# Fitting a nanobody to a 3'-phosphate/5'-hydroxy nucleic acid ligase

The starting design is a 113-residue nanobody set against a largely loop-built surface of a 3'-phosphate/5'-hydroxy nucleic acid ligase from Actinomycetes.

Target sequence: METDSLPVRLPGARADTLMWARVEDVEQQALDQLRNISRLPWVHGLRVMPDVHLGKGATVGSVVAMRNAVSPAAVGVDIGCGMQAVRTSLTTADLPDDLHALRLAVEKAIPVGFSAHKSMPDVRRLGLNHGRFAGWDRFWERFGALHDDVQDRERKAKQQMGSLGGGNHFLELTSDDEGQVWLMLHSGSRNIGKEIAERHIYKAKGLDHNLGLPDRDLAVFLAGTAEMDAYLSDLYWAQEYAARNRAVMRTSVSNETLGKRSKGGLPAG

Starting nanobody: QVQLQESGGGLVQPGGSLRLSCAASGTLANVFLLGWYRQAPGKERELVASINDDGRTLYAESVEGRFTISRDNVKNTLYLQMNSLKPEDTAMYYCRDFTGGSWGQGTQVTVSS

Co-folded model of the target and the binder:
């Protein structure tokens, strides 16, 4: 079999389905799943990566291009998950020989796993009440417009602001070839993002245009409908939550490391 | 907002054909997704076929190859051509605009010898 013939078109697919894997190397159930997805009226195309295999709902390793539709399950439950690299003012020469105190300061500032703050961090003290992340009062006022079934989550959402969570989320200090110290942060929208996503996934599965789907996990909202507008509104709020969460964590770590340096913390030089 | 009215149902012998029509009160040109549902006595409503504004279609497995959905955006009418009808196709048939949430009132199809 000639690898120089990639990509290949999936035989029997309705929407344009291009694969960076040979058809004979992909399990039959994954191929059938791709074909079924390709037949949906809102699917414009599929792009299939070499790691393709059978998934729940959508095929793992596939990108599904939709028109006038969005799948809340395909967007996922960790709404707004992202990674940032932040260049600090520190070099490796600024770090103490024993990094234990620095690690403890970071761990004190950022709850991990199931841990959260006792109350929402003081965003004015962190300097986050100006610029890109101004408007915290308006942001929290919008919580009342979220899906009815998450309205009892506001206290928890505030307590989790500025916290990392578990899974593949992380916060690390690292250095580059030039000795520059970087903060690497991977985080999302915490519990509130998952709760929002799950409620909308459930709503989509009950919509009439989805009742004939071979897999209800492929359920979509359609453009121009009230339920899609409600989903997108909640989705955008959760994405903003995730961005604000990263900003609080980033600033809290910076204050614990750089602030202590200016007051006799880390040694100069 | 678009109002829909089904017609073309009736009694037909097995193997026969019917063409269902769904007349719209307004333009269908901007309606992304239209379709036909059916509900047999004692059964849940099921999707029969859908068609988008590009003419892309989806059929239930039980009707594929026998039924053809089409739309005429000039006449503002959705059609379902039903060939090789079987007793299992007996149901009330409804048309729907999935982007506006409209239903028709239904038209009865009965396949009996």

Residues are numbered sequentially along each chain, not by an antibody convention. Every structure and binding effect here is a computed estimate, not a measurement.

In CDR1, nanobody Phe32 and Leu33 rest against target Trp42 and its neighbours. In CDR2, Asn52 hydrogen-bonds to the backbone of target Pro41, Leu58 covers that proline, and Asp53 and Asp54 pair with target Arg67. Framework Tyr37 and CDR3 residues Arg96 and Phe98 gather around target Asp208. Each step mutates the best design so far, the incumbent, and is judged against it.

## The Pro41–Trp42 loop of the target

Step 1 introduces p.Ser50Leu, which in simulations binds far more favorably than the starting design. Serine at this CDR2 position only grazes target Pro41, whereas leucine lies against it, and nanobody Trp103 gains contact with target Asp208. The larger nonpolar side chain probably fills space beside the proline ring. This variant becomes the incumbent.

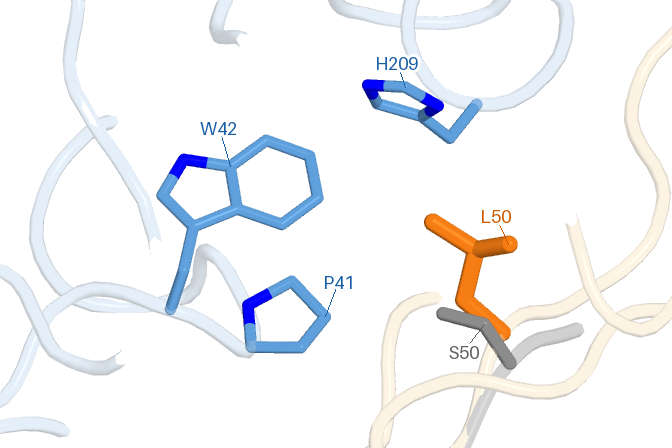
The p.Ser50Leu site beside target Pro41, Trp42 and His209, with the old side chain gray, the new one orange and target residues blue. Each close-up shows one of several predicted models, with close polar atoms joined by dashes; the description keeps to bonds found in a majority of the models.

With p.Phe32Met/p.Gly55Ile in step 2, predicted affinity is lower. Methionine keeps phenylalanine's contacts with target Trp42 and Arg67 but loses Asn68 and Leu222, while Ile55 in CDR2 merely brushes target Arg14. The pose shifts, bringing nanobody Glu46 near the like-charged target Asp208. Lost packing and repulsion may both contribute, and the incumbent stays.

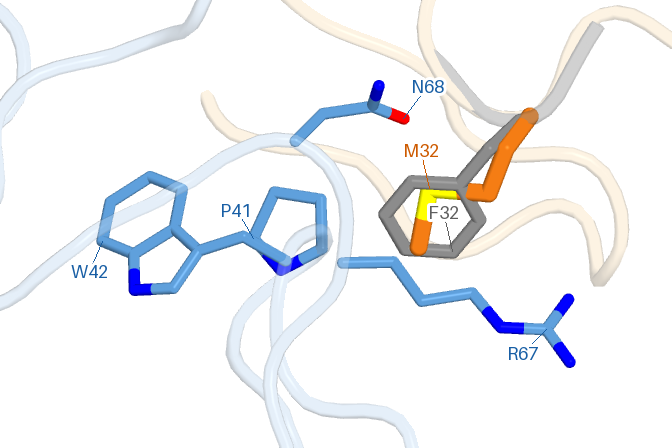
The p.Phe32Met site with target Pro41, Trp42, Arg67 and Asn68, the old binder overlaid on the new pose.

In step 3, the modelled effect of p.Phe32Tyr/p.Thr57Ala is favorable. In a shifted pose, Tyr32 gives up target Asn68 and Leu222 but hydrogen-bonds to the backbone of Pro41 and Val43, while lying against Trp42, His44 and Arg67. CDR2 position 57 has only glancing contacts before and after. A ring that also offers a hydroxyl plausibly suits this exposed backbone, although neither mutation is tested alone. Both are carried forward.

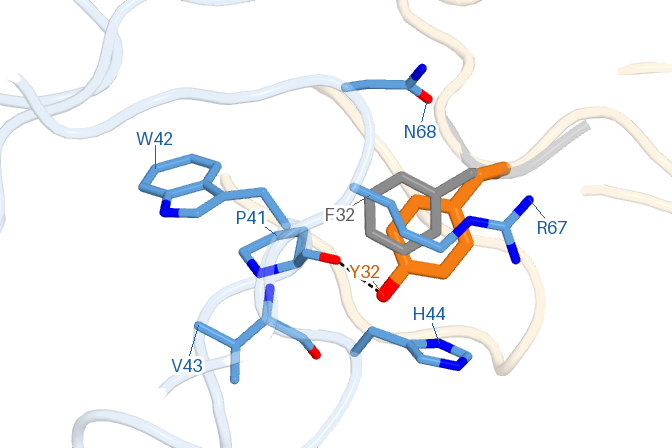
The p.Phe32Tyr site with target Pro41 to His44, Arg67 and Asn68, the old binder overlaid on the new pose.

Step 4 brings p.Leu58Glu, and the prediction is much weaker binding. Leu58 covers target Pro41, Trp42 and His209; with glutamate, no reliable pose emerges. Burying a carboxylate against this largely nonpolar patch is probably costly. Leucine is kept.

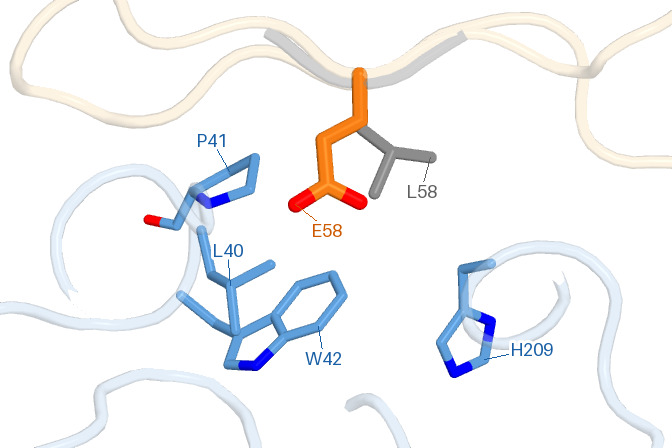
The p.Leu58Glu variant placed on the earlier pose, near target Leu40, Pro41, Trp42 and His209.

The p.Tyr32Ile mutant of step 5 looks like a large step backward in the model. Isoleucine touches target Asn68 and Leu222, abandoning tyrosine's backbone hydrogen bonds and its packing with Trp42, His44 and Arg67. A short, branched side chain apparently cannot replace the ring, so Tyr32 remains.

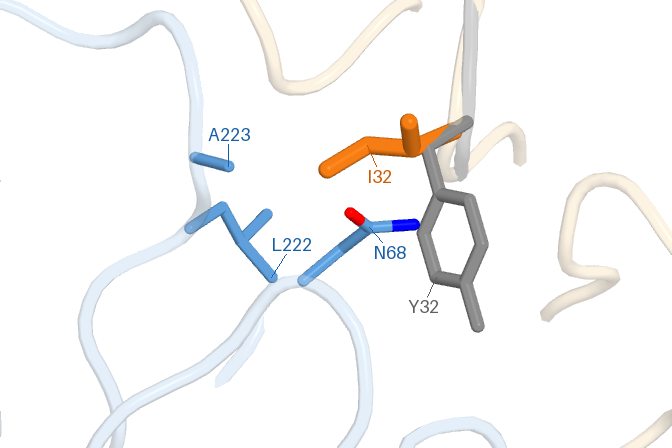
The p.Tyr32Ile site with target Asn68, Leu222 and Ala223, the old binder overlaid on the new pose.

## Target Arg67 and the surface facing CDR3

Step 6 tests p.Asp54Glu/p.Arg96Ile, which in simulations binds far less favorably than the incumbent. Asp54 by now only skims target Arg14, and the longer glutamate forms a salt bridge with Arg67. Ile96, however, loses arginine's hydrogen bond to the backbone of target Gly224 and finds no lasting partner. As the pose moves, nanobody Tyr32 trades its bonds to target Pro41 and Val43 for one to the Arg67 backbone. The variant is set aside.

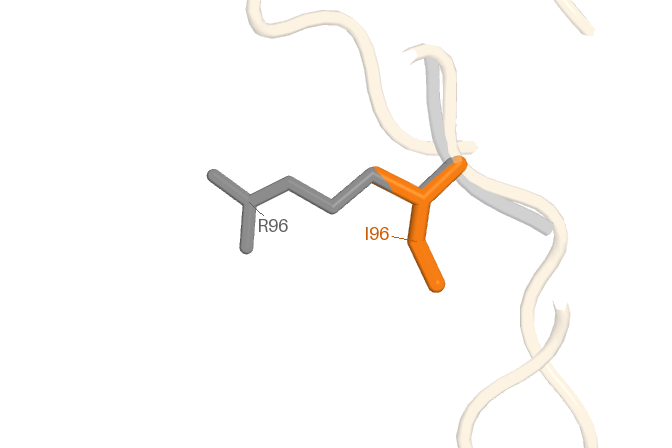
The p.Arg96Ile site, the old binder overlaid on the new pose, with no target residue close enough to draw.

Once p.Asp54Glu/p.Arg96Ile/p.Gly100Ser/p.Gly101Lys is in the sequence in step 7, expected affinity is higher. Glu54, Ile96 and Tyr32 behave much as in step 6. Position 100 stays off the target, but Lys101 forms a salt bridge with target Glu227 where glycine had no steady contact. Together, the two added CDR3 mutations reverse the result, probably because the lysine anchors the loop. All four enter the incumbent.

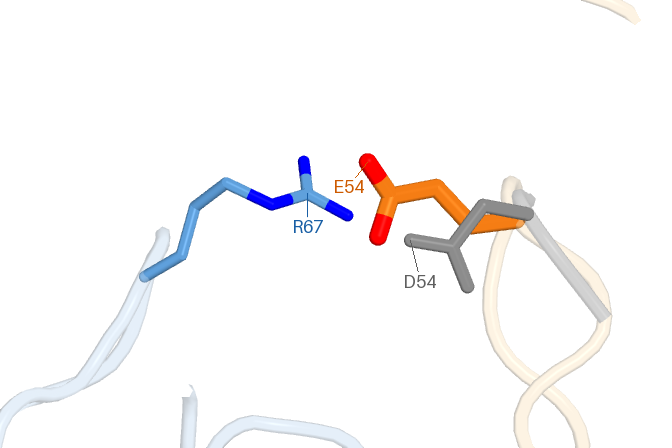
The p.Asp54Glu site with target Arg67, the old binder overlaid on the new pose.

## Close contacts in CDR2 and CDR3

In step 8, the computed effect of p.Asn52Ile is strongly detrimental. Asn52 both touches target Pro41 and hydrogen-bonds to its backbone, and the isoleucine variant has no dependable pose. Isoleucine's side chain cannot donate that bond, which may explain the loss. Asparagine stays.

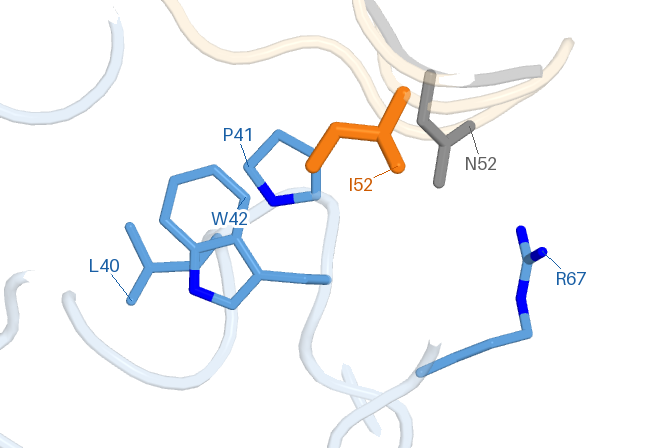
The p.Asn52Ile variant placed on the earlier pose, near target Leu40, Pro41, Trp42 and Arg67.

For p.Thr99Tyr in step 9, the forecast is much poorer binding. Thr99 in CDR3 lightly touches target Ala223, Gly224 and Thr225, and with tyrosine the complex cannot be placed with confidence. There may be too little room for a ring. Threonine is retained.

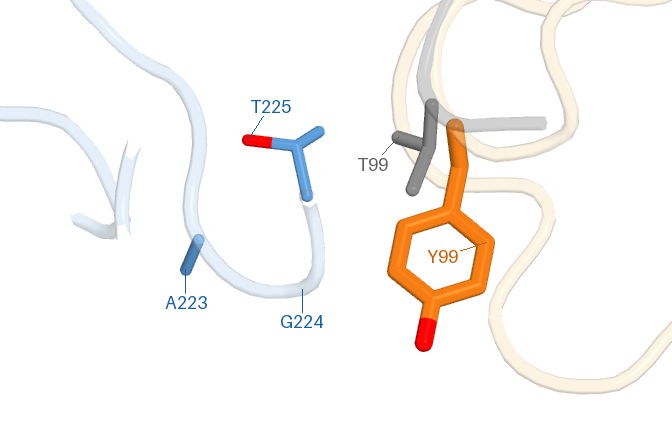
The p.Thr99Tyr variant placed on the earlier pose, near target Ala223, Gly224 and Thr225.

Step 10's p.Arg56Glu/p.Leu58Gln looks like a major setback in the prediction. CDR2 position 56 stays peripheral despite the charge reversal. Gln58 keeps leucine's contact with target Pro41 but loses Arg39. Elsewhere, nanobody Leu47 and Trp103 lose their packing, although its Arg45 pairs with target Asp208. The result is consistent with step 4 in suggesting that position 58 prefers a nonpolar side chain. Neither mutation is kept.

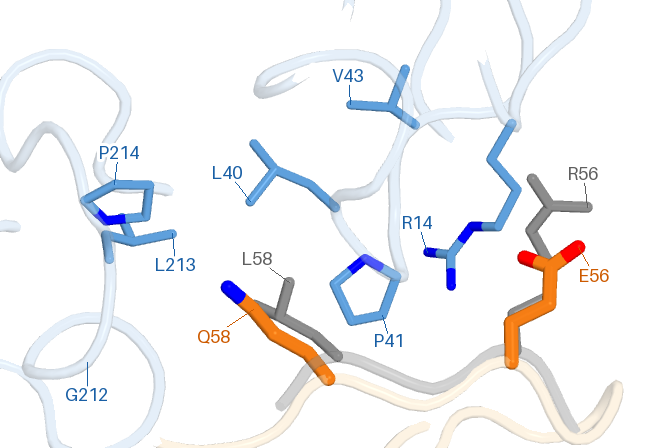
The p.Arg56Glu/p.Leu58Gln sites, with target residues including Arg14, Leu40, Pro41 and Val43.

## Around target Trp42, Arg67 and Leu222

In step 11, p.Tyr32Trp/p.Leu33Val binds far less favorably in simulations. Trp32 keeps target Asn68 and Leu222 and bonds to the Ala223 backbone, but loses tyrosine's hydrogen bond and packing with Arg67. The shorter Val33 retains target Leu222 while losing Trp42 and His209. Either loss could matter, and the incumbent stands.

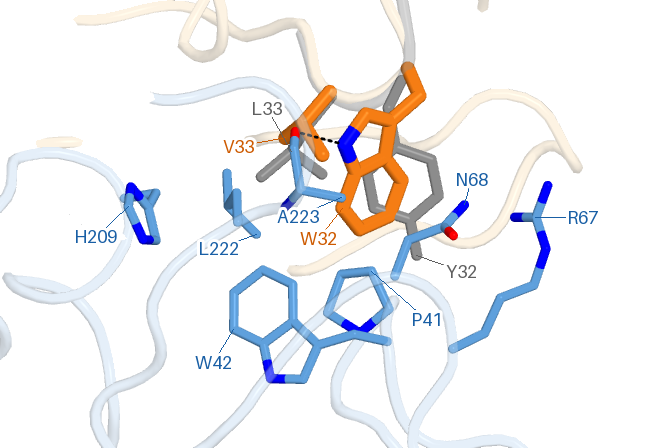
The p.Tyr32Trp/p.Leu33Val sites, with target residues including Trp42, Arg67, Asn68, His209 and Leu222.

With p.Tyr32Trp/p.Ala57Ser in step 12, predicted affinity is much lower. Ser57 preserves alanine's backbone hydrogen bond to target Arg14. Trp32 reaches target Trp42 but again leaves Arg67, as does the packing of nanobody Glu54. The repeated pattern suggests that the bulkier ring fits poorly, though it is never tested alone. The variant is dropped.

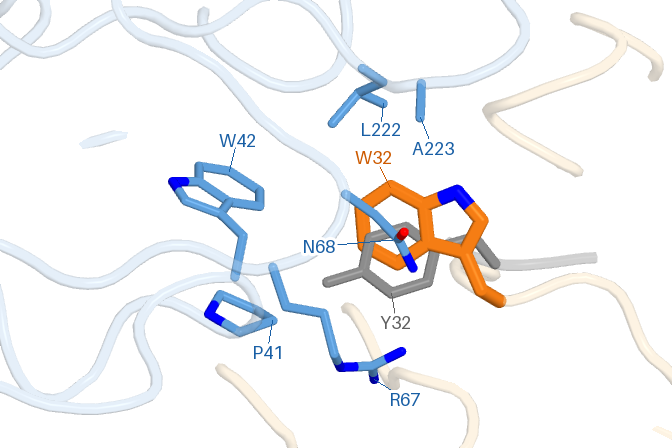
The p.Tyr32Trp site, with target residues including Trp42, Arg67, Asn68 and Leu222.

In step 13, the modelled effect of p.Asn52Gln/p.Asp53Leu/p.Ala57Phe/p.Lys101Arg is heavily unfavorable. Gln52, Phe57 and Arg101 preserve the interactions with target Pro41, Arg14 and Glu227, respectively. Leu53 forfeits aspartate's salt bridge to target Arg67, and nanobody Tyr32 and Glu54 stop packing against that arginine. This is the likeliest cause, but the mutations cannot be separated. None is adopted.

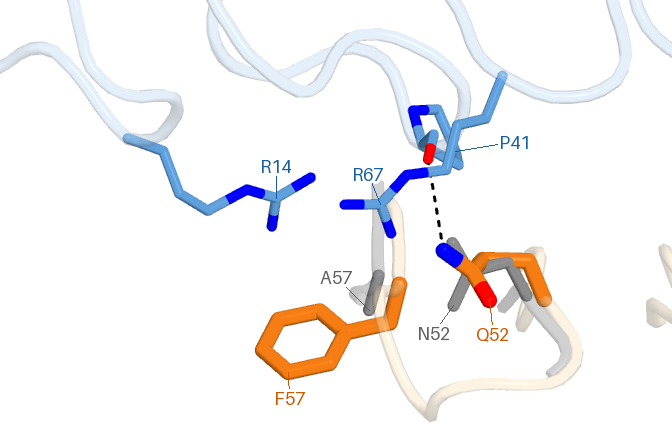
The p.Asn52Gln/p.Ala57Phe sites with target Arg14, Pro41 and Arg67.

Step 14 combines p.Asn30Arg/p.Tyr32Phe/p.Leu50Ser/p.Ala57Thr, and weaker binding is expected. CDR1 position 30 stays clear of the target, and Thr57 keeps the backbone bond to target Arg14. Phe32 packs broadly but lacks the hydrogen bond to target Arg67, while Ser50 loses target Trp42 and scarcely reaches Pro41. Undoing step 1 probably accounts for part of the decline. The incumbent is unchanged.

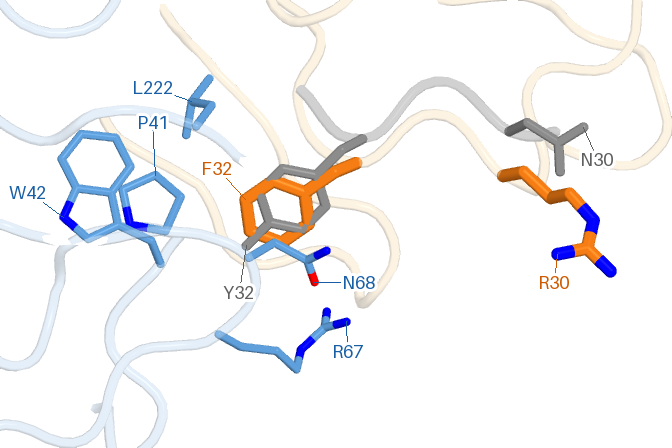
The p.Asn30Arg/p.Tyr32Phe sites with target Pro41, Trp42, Arg67, Asn68 and Leu222.

The p.Val31Ile/p.Tyr32Phe/p.Ala57Thr/p.Phe98Tyr mutant of step 15 looks like a loss in the model. CDR1 position 31 makes no lasting contact either way. Phe32 again lacks the bond to target Arg67, and Thr57 loses the one to Arg14. Tyr98 keeps target His209 but exchanges Asp208 for Leu222, and nanobody Tyr37 loses its bond to the Asp208 backbone. These scattered losses single out no one mutation, and the variant is not kept.

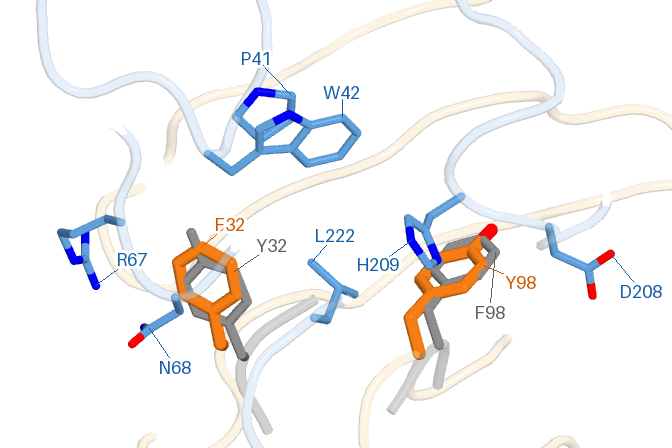
The p.Tyr32Phe/p.Phe98Tyr sites, with target residues including Trp42, Arg67, Asp208, His209 and Leu222.

## The whole interface

The best design is that of step 7, carrying p.Phe32Tyr/p.Ser50Leu/p.Asp54Glu/p.Thr57Ala/p.Arg96Ile/p.Gly100Ser/p.Gly101Lys. It has a confidently modelled interface and is predicted to bind far better than the start.

Final nanobody: QVQLQESGGGLVQPGGSLRLSCAASGTLANVYLLGWYRQAPGKERELVALINDEGRALYAESVEGRFTISRDNVKNTLYLQMNSLKPEDTAMYYCIDFTSKSWGQGTQVTVSS

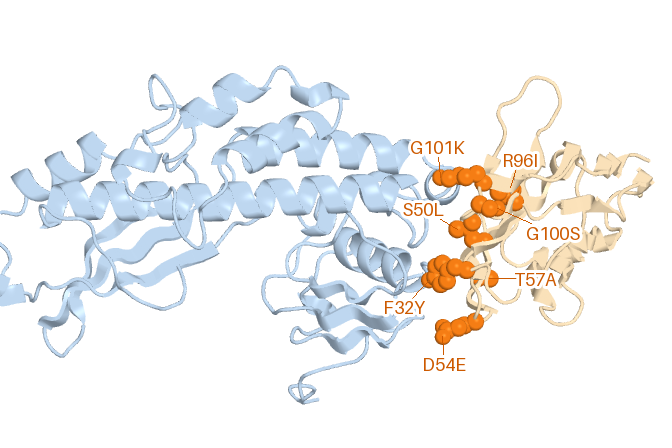
The final complex, with the target pale blue, the binder pale orange and side chains that differ from the start as orange spheres.

The predictions favor nonpolar cover for target Pro41 and Trp42, supplied by leucines at nanobody positions 33, 50 and 58, with Asn52 bonding to the proline's backbone. Around target Arg67 they favor Tyr32 and acidic side chains at 53 and 54, and opposite target Glu227, a positive charge at 101. Nanobody Tyr37, Phe98 and Trp103 complete the interface at target Asp208. Several of these preferences rest on combined mutations.

The evidence is clearest against serine at nanobody position 50, isoleucine at 32 or 52, glutamate at 58 and tyrosine at 99. Tryptophan at 32 and removal of the charge at 53 also appear best avoided.